Antibody substitutions against a toxin-antitoxin translational repressor

The surface this antibody covered was a helix carrying several acidic side chains, together with nearby loops and the tail of the chain. It belonged to the cytotoxic translational repressor of a toxin-antitoxin stability system from the Terrabacteria group.

The target sequence: MTDRDPEPGSYRPFVAARAPGGRPANKPTYRVLVHRQYLDTWNELVDRVGITSAQQFWEHVATTPGKPPGVGSSTLLRGKHHGPKWPGYSRTIHYEISGAGRIDYQYCNDTKEGERGDAHPVVKILTIDLGSH

The starting antibody Fv: VH: DVQLQESGPSLVKPSQTLSLTCSVTGDSITYSLWSWIRKFPGNRLEYMGYVNYYGDTRYNPSLKSRISITRDTSKNQYYLDLNSVTTEDTATYYCANLIRGYWGQGTLVTVSA VL: DIVLTQSPATLSVTPGNSVSLSCRASQSVNKELHWYQQKSHESPRLLIKYASTLESGIPSRFSGSGSGTDFTLSINSVETEDFGMYFCQQSFESPKTFGGGTKLEIK

Co-folded model of the target and the binder:
Amino acid sequence: MTDRDPEPGSYRPFVAARAPGGRPANKPTYRVLVHRQYLDTWNELVDRVGITSAQQFWEHVATTPGKPPGVGSSTLLRGKHHGPKWPGYSRTIHYEISGAGRIDYQYCNDTKEGERGDAHPVVKILTIDLGSH
Amino acid sequence: DVQLQESGPSLVKPSQTLSLTCSVTGDSITYSLWSWIRKFPGNRLEYMGYVNYYGDTRYNPSLKSRISITRDTSKNQYYLDLNSVTTEDTATYYCANLIRGYWGQGTLVTVSA
Amino acid sequence: DIVLTQSPATLSVTPGNSVSLSCRASQSVNKELHWYQQKSHESPRLLIKYASTLESGIPSRFSGSGSGTDFTLSINSVETEDFGMYFCQQSFESPKTFGGGTKLEIK
Repeated sequence: MTDRDPEPGSYRPFVAARAPGGRPANKPTYRVLVHRQYLDTWNELVDRVGITSAQQFWEHVATTPGKPPGVGSSTLLRGKHHGPKWPGYSRTIHYEISGAGRIDYQYCNDTKEGERGDAHPVVKILTIDLGSH
Repeated sequence: DVQLQESGPSLVKPSQTLSLTCSVTGDSITYSLWSWIRKFPGNRLEYMGYVNYYGDTRYNPSLKSRISITRDTSKNQYYLDLNSVTTEDTATYYCANLIRGYWGQGTLVTVSA
Repeated sequence: DIVLTQSPATLSVTPGNSVSLSCRASQSVNKELHWYQQKSHESPRLLIKYASTLESGIPSRFSGSGSGTDFTLSINSVETEDFGMYFCQQSFESPKTFGGGTKLEIK
């Protein structure tokens, strides 16, 4: 199956990200998307950083992306290159995963992107850099 | 120690489906990403695709929906089906977890009338 | 697809000497370039991941360098067990692709 060719009115170039390592304990309140460039890296996350770290990141971004994570650390990045990339989005948040790994994302609580008419909460994973783990 | 072992026929006729099994011991396949790679005569390697925890797959577009990768977590096995094979599909087939560096020993499959 | 071009195709070396193998990508793969060794009748063996990180259990005479499009695998003081095929592989963009290989052989 050739996946990830965006439909008109989609979140292009972002695609849906599924919870790593299986069904999450809590229902997500944010739609989590990943930049298409990093889809394979996203699907490899458990192998790269371990299931515990991968699931901790998921729980954080899928429920409370704008708050300090319960486990691990995140930093709101400053500077002109880290400002919101879309209306209503946060600045870039830098999440440290499993020591040397980093995931950068922005979130919006009420985006109307795509062809949906309703405001809905979204996280866009912009980059995944797991270093040389 | 983790071990991967390919099994299946060594000879397949053109137009048939090539079906292989990868048996994994020493680790669970449940939450990892598992791949198939093939090596053609002349040492050219091709990444074919993977299956993940949800059973989601991503395939090399060169295989044009001829490929299917599936799994059975109760048997700790995952599978390759390649439809409508031709002699150009003759290769050594490897199952692998590229991230963890696990490879099977490889199985040569010849496609011949 | 990202094409990885390896050179030379064959490299003859006397054991004890050092060599460098080249891999050039058709577009940037950042540091997502990995090196494998494959000896006759064996499976590929991961040597270097993410351009420069030595895989656990691999001798320190192996090292990798590069970023973007130009990458090098270096072997200091080649040993007789090092002869065989060497492949680079990128994981930056789907589909993952491999180079055509360099054969390292005894001079």

Residues were numbered sequentially along each chain. Nothing was measured in a lab: the structures were predicted, and each effect was judged from the modelled interface.

Step 1. The substitution was F to H at light-chain position 92, where the phenylalanine rested against target Q37. The predicted effect was neutral, and the starting design remained the baseline. Histidine only grazed Q37, which suggested that close packing by this side chain mattered little.

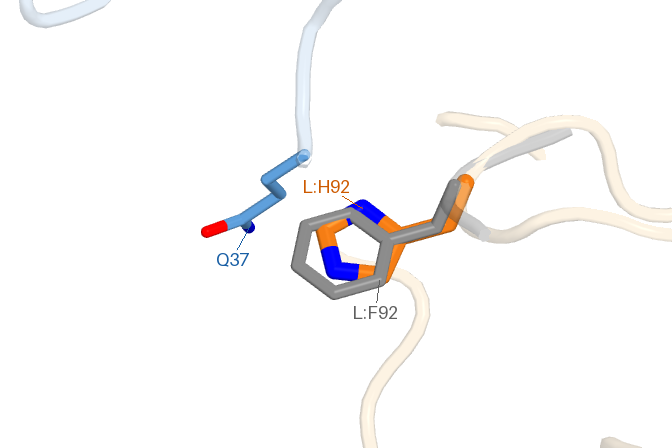
Light-chain F to H at position 92 beside target Q37, with the old side chain gray, the new one orange and the target blue. These views use one predicted model apiece and draw its polar contacts as dashes; some don't hold up in repeat predictions, and the text doesn't count them.

Step 2. Y to G at heavy-chain position 59 came with K to P at light-chain position 96. The tyrosine brushed target M1, while the lysine formed salt bridges with target D40 and E44. The pair was predicted to destabilize the complex greatly and was dropped. No reliable pose emerged. Lost charge pairing or altered loop shapes could have been responsible.

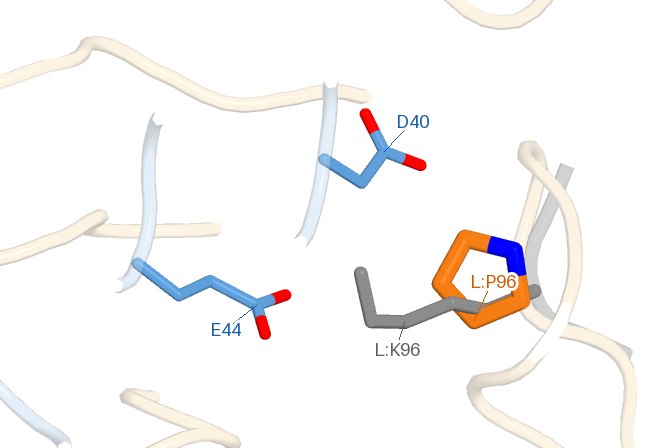
Light-chain K to P at position 96, overlaid on the baseline pose, with target D40 and E44.

Step 3. I to Y at heavy-chain position 99 joined F to H at light-chain position 92. The isoleucine lay against target E44, D47 and R48, and the phenylalanine against Q37. This variant came out far behind in the prediction and was discarded. Its placement was uncertain, but since the histidine alone had been neutral, the likelier cause was tyrosine crowding the helix.

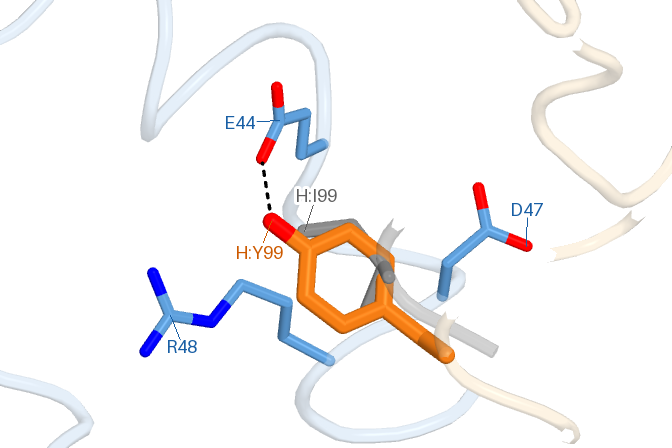
Heavy-chain I to Y at position 99, with target E44, D47 and R48.

Step 4. R to F at heavy-chain position 58 accompanied K to S at light-chain position 49. The arginine paired with target D3 and D40, leaned on L39 and sat near the like-charged R36; the framework lysine skimmed target H133. The predicted effect was strongly negative, so the baseline stood. The new contacts could not be trusted, though phenylalanine's inability to form salt bridges offered a possible explanation.

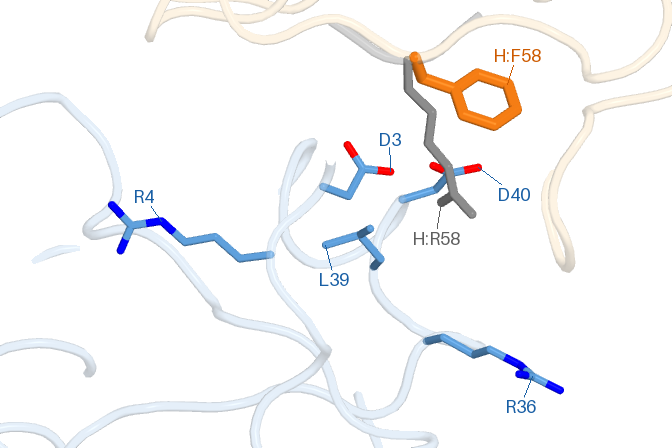
Heavy-chain R to F at position 58, with target D3, R36, L39 and D40.

Step 5. The second heavy-chain binding loop received Y to R at position 53 and D to E at position 56. The tyrosine covered target G22, and the aspartate paired with target R18. The variant was predicted to bind more weakly and was set aside. It had no dependable pose, and either substitution might have disturbed the fit against this target loop.

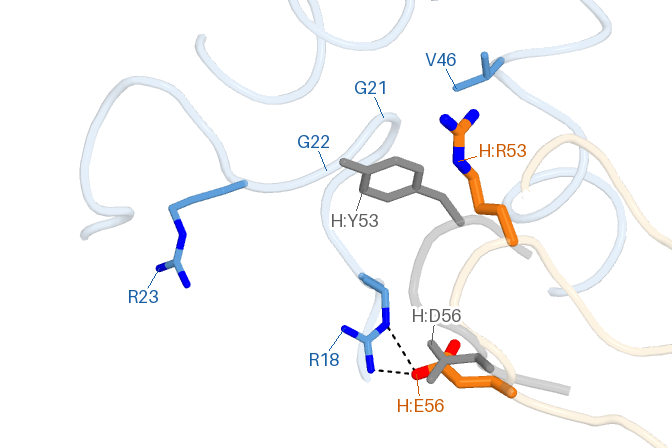
Heavy-chain Y to R at position 53 and D to E at position 56, with target R18, G21, G22 and R23.

Step 6. Y to L at heavy-chain position 53 was combined with K to Y at light-chain position 49. The old residues had, respectively, lain on target G22 and scarcely reached H133. In the prediction the pair fell far behind, and neither was kept. The binding geometry was unresolved. Losing a flat ring against glycine may have hurt, as may the added framework bulk.

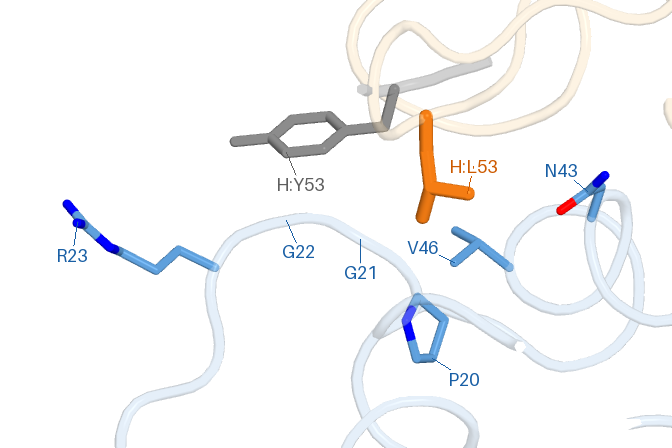
Heavy-chain Y to L at position 53, overlaid on the baseline pose, with target P20, G21, G22 and R23.

Step 7. R to S at heavy-chain position 100 went with T to N at light-chain position 53. The arginine made a salt bridge to target D47, while the threonine lightly touched target S132. Much weaker binding was predicted, leaving the baseline unchanged. Without a credible pose, the lost charge opposite D47 was only a plausible cause.

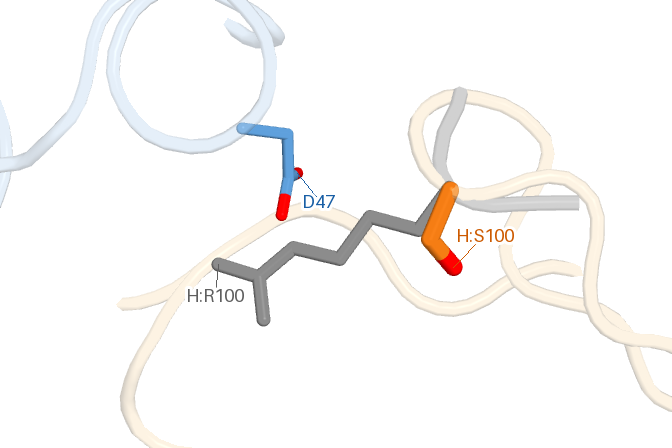
Heavy-chain R to S at position 100, overlaid on the baseline pose, with target D47.

Step 8. L to I at heavy-chain position 33 changed a residue nestled against target N43 and E44. This was predicted to destabilize the complex and was not retained. No trustworthy contacts explained the result. Since the two side chains are equal in size and similarly hydrophobic, shape was probably the issue.

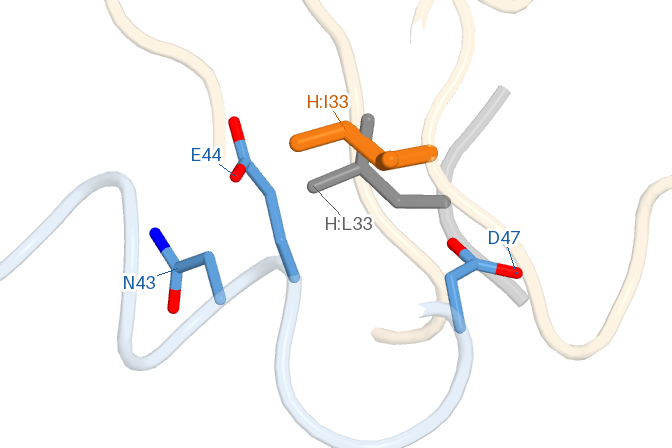
Heavy-chain L to I at position 33, with target N43, E44 and D47.

Step 9. Y to K at heavy-chain position 53 came with K to N at light-chain position 96, replacing the ring on target G22 and the charge facing target D40 and E44. The predicted effect was sharply negative, and the baseline held. The antibody could not be placed reliably. Both positions had featured in earlier losses, always alongside another substitution, so either could have contributed.

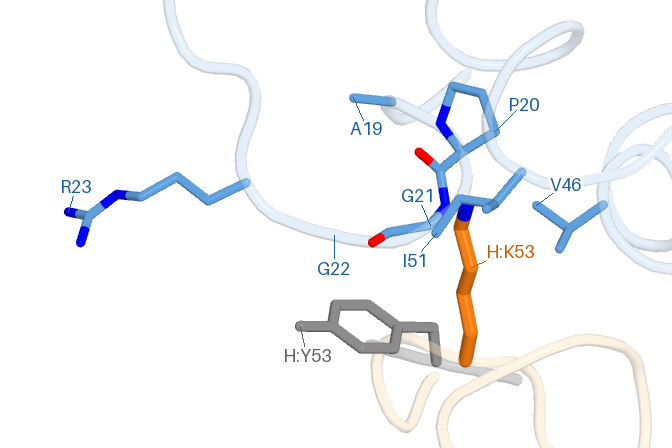
Heavy-chain Y to K at position 53, overlaid on the baseline pose, with target P20, G21, G22 and R23.

Step 10. R to K at heavy-chain position 58 altered the residue that bridged to target D3 and D40 and rested on L39. Lysine came out behind in the prediction, so arginine stayed. The pose was uncertain, but positive charge alone seemed insufficient. Arginine's longer reach and flat, hydrogen-bonding tip may have suited D40 better.

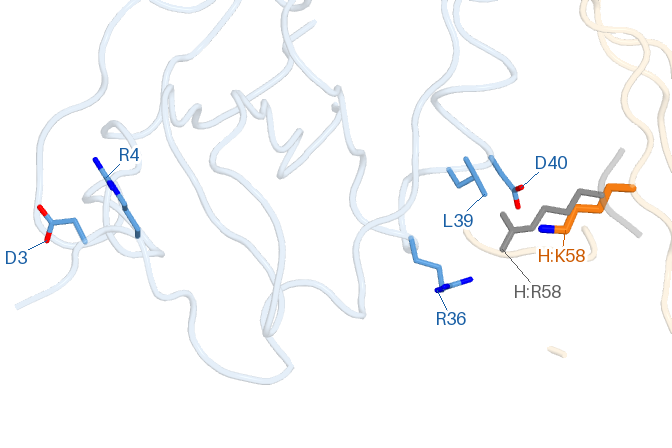
Heavy-chain R to K at position 58, with target D3, R36, L39 and D40.

Step 11. R to S at heavy-chain position 58 replaced that same partner of target D3, L39 and D40. The design was predicted to bind far more weakly and was dropped. Again no clear pose formed. Serine gave up both charge and reach, which probably explained a larger loss than with lysine.

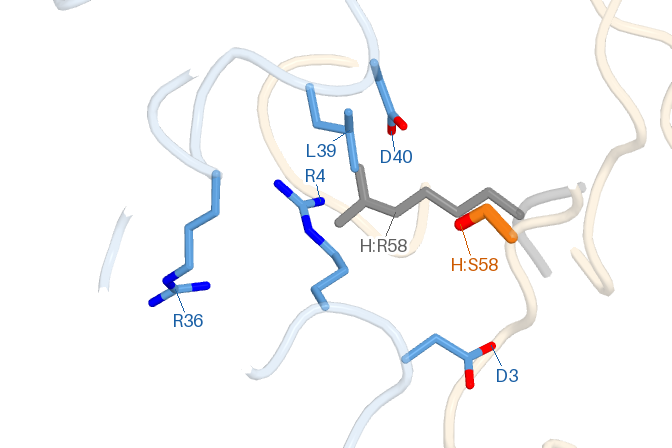
Heavy-chain R to S at position 58, with target D3, R36, L39 and D40.

Step 12. Y to F at heavy-chain position 31 was paired with E to F at light-chain position 93. The tyrosine contacted target V46 and I51, and the glutamate hardly reached target Q37. Together they were predicted to stabilize the complex, and this became the baseline. Light-chain F93 now lay against Q37, while heavy-chain F31 only brushed V46 and D47. Heavy-chain Y54 gained contact with target P20 but lost its hydrogen bond to G22. Heavy-chain R58 no longer sat close to target R36, and light-chain K96 lost its bridge to D40. Better packing on Q37, or less negative charge near an acidic helix, may have helped, though neither substitution was tested alone.

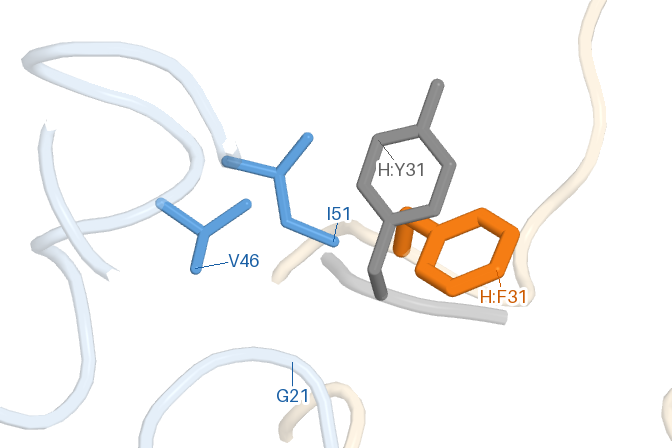
Heavy-chain Y to F at position 31, with target G21, V46 and I51.

Step 13. I to V at heavy-chain position 99 shortened the side chain facing target E44, D47 and R48. The predicted effect was positive, and valine was carried forward. It kept the same partners. Elsewhere, heavy-chain F31 and Y53 settled against target G21 and G22, respectively, while heavy-chain Y54 and D56 lost packing against P20 and R18. Given the earlier tyrosine result, this looked like a tight space that suited a smaller residue.

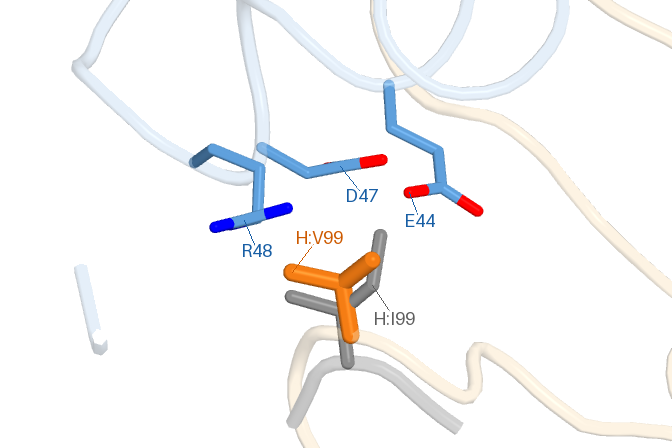
Heavy-chain I to V at position 99, with target E44, D47 and R48.

Step 14. L to V at heavy-chain position 33 trimmed a residue that touched target N43 and E44 and made a backbone hydrogen bond to D47. Valine came out ahead in the prediction and entered the baseline. The contacts were unchanged and did not explain the gain. Valine branches near the backbone just as isoleucine does, so its smaller size was the likelier advantage.

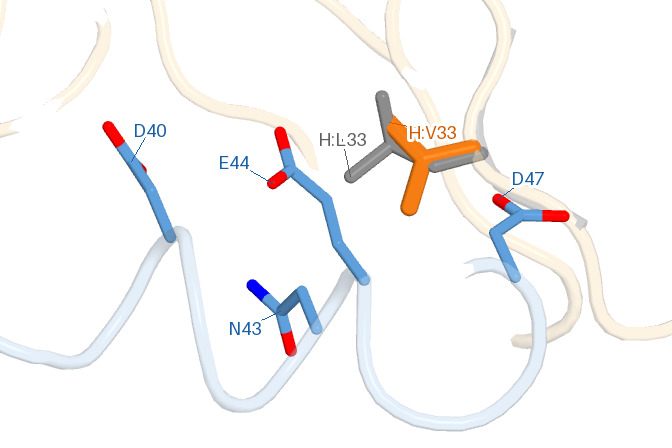
Heavy-chain L to V at position 33, with target D40, N43, E44 and D47.

Step 15. N to L at heavy-chain position 52 came with D to E at heavy-chain position 56. The asparagine grazed target N43, and the aspartate paired with target R18. The variant was predicted to bind more tightly, and both substitutions were kept. Leucine pressed against N43, while glutamate preserved the salt bridge and added packing along R18. Heavy-chain Y53 reached target G21 and light-chain T53 hydrogen-bonded to S132, although heavy-chain V33 and Y54 lost packing against N43 and A19. Either substitution could have improved the fit. Glutamate's presence here hinted that the arginine at heavy-chain position 53 had been the problem in step 5.

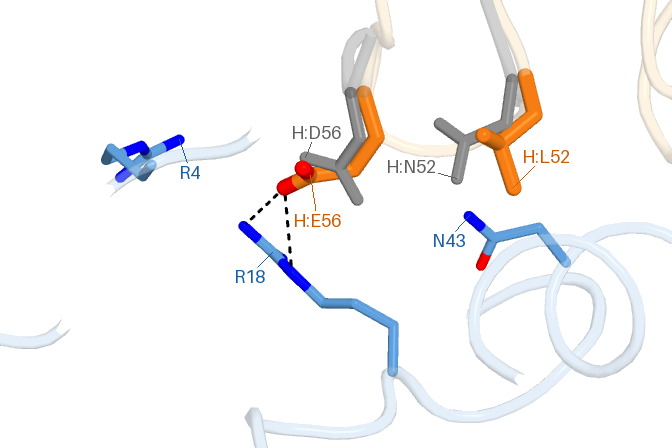
Heavy-chain N to L at position 52 and D to E at position 56, with target R4, R18 and N43.

That design was the best overall, far ahead of the start in the prediction and with a confidently modelled interface. It carried heavy-chain F31, V33, L52, E56 and V99, plus light-chain F93.

Its sequence: VH: DVQLQESGPSLVKPSQTLSLTCSVTGDSITFSVWSWIRKFPGNRLEYMGYVLYYGETRYNPSLKSRISITRDTSKNQYYLDLNSVTTEDTATYYCANLVRGYWGQGTLVTVSA VL: DIVLTQSPATLSVTPGNSVSLSCRASQSVNKELHWYQQKSHESPRLLIKYASTLESGIPSRFSGSGSGTDFTLSINSVETEDFGMYFCQQSFFSPKTFGGGTKLEIK

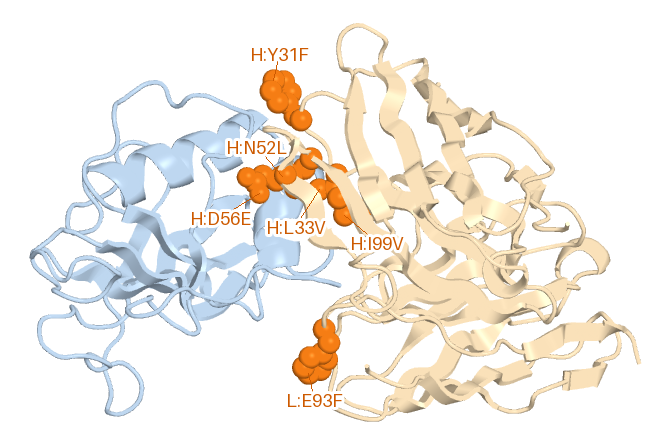
The whole final complex, with the target pale blue, the binder pale orange and side chains that differ from the start as orange spheres.

So what did this target want? The predictions favored positive side chains facing its acidic helix: heavy-chain R58 at D40, heavy-chain R100 at D47, and light-chain K96, which bridged both D40 and E44 in the final model. Of these, only heavy-chain R58 was tested alone, and even lysine fell short there. Heavy-chain S32 and Y50 and light-chain Y50, never varied, added hydrogen bonds to the helix.

Among those polar contacts, the predictions favored compact valines at heavy-chain positions 33 and 99. With less certainty, because the substitutions came in pairs, they favored heavy-chain L52 against target N43, Y53 against the glycine-containing loop and E56 against R18, along with light-chain F93 against Q37. They argued against removing the helix-facing charges, replacing the heavy-chain Y53 ring, or putting larger side chains where valine fitted.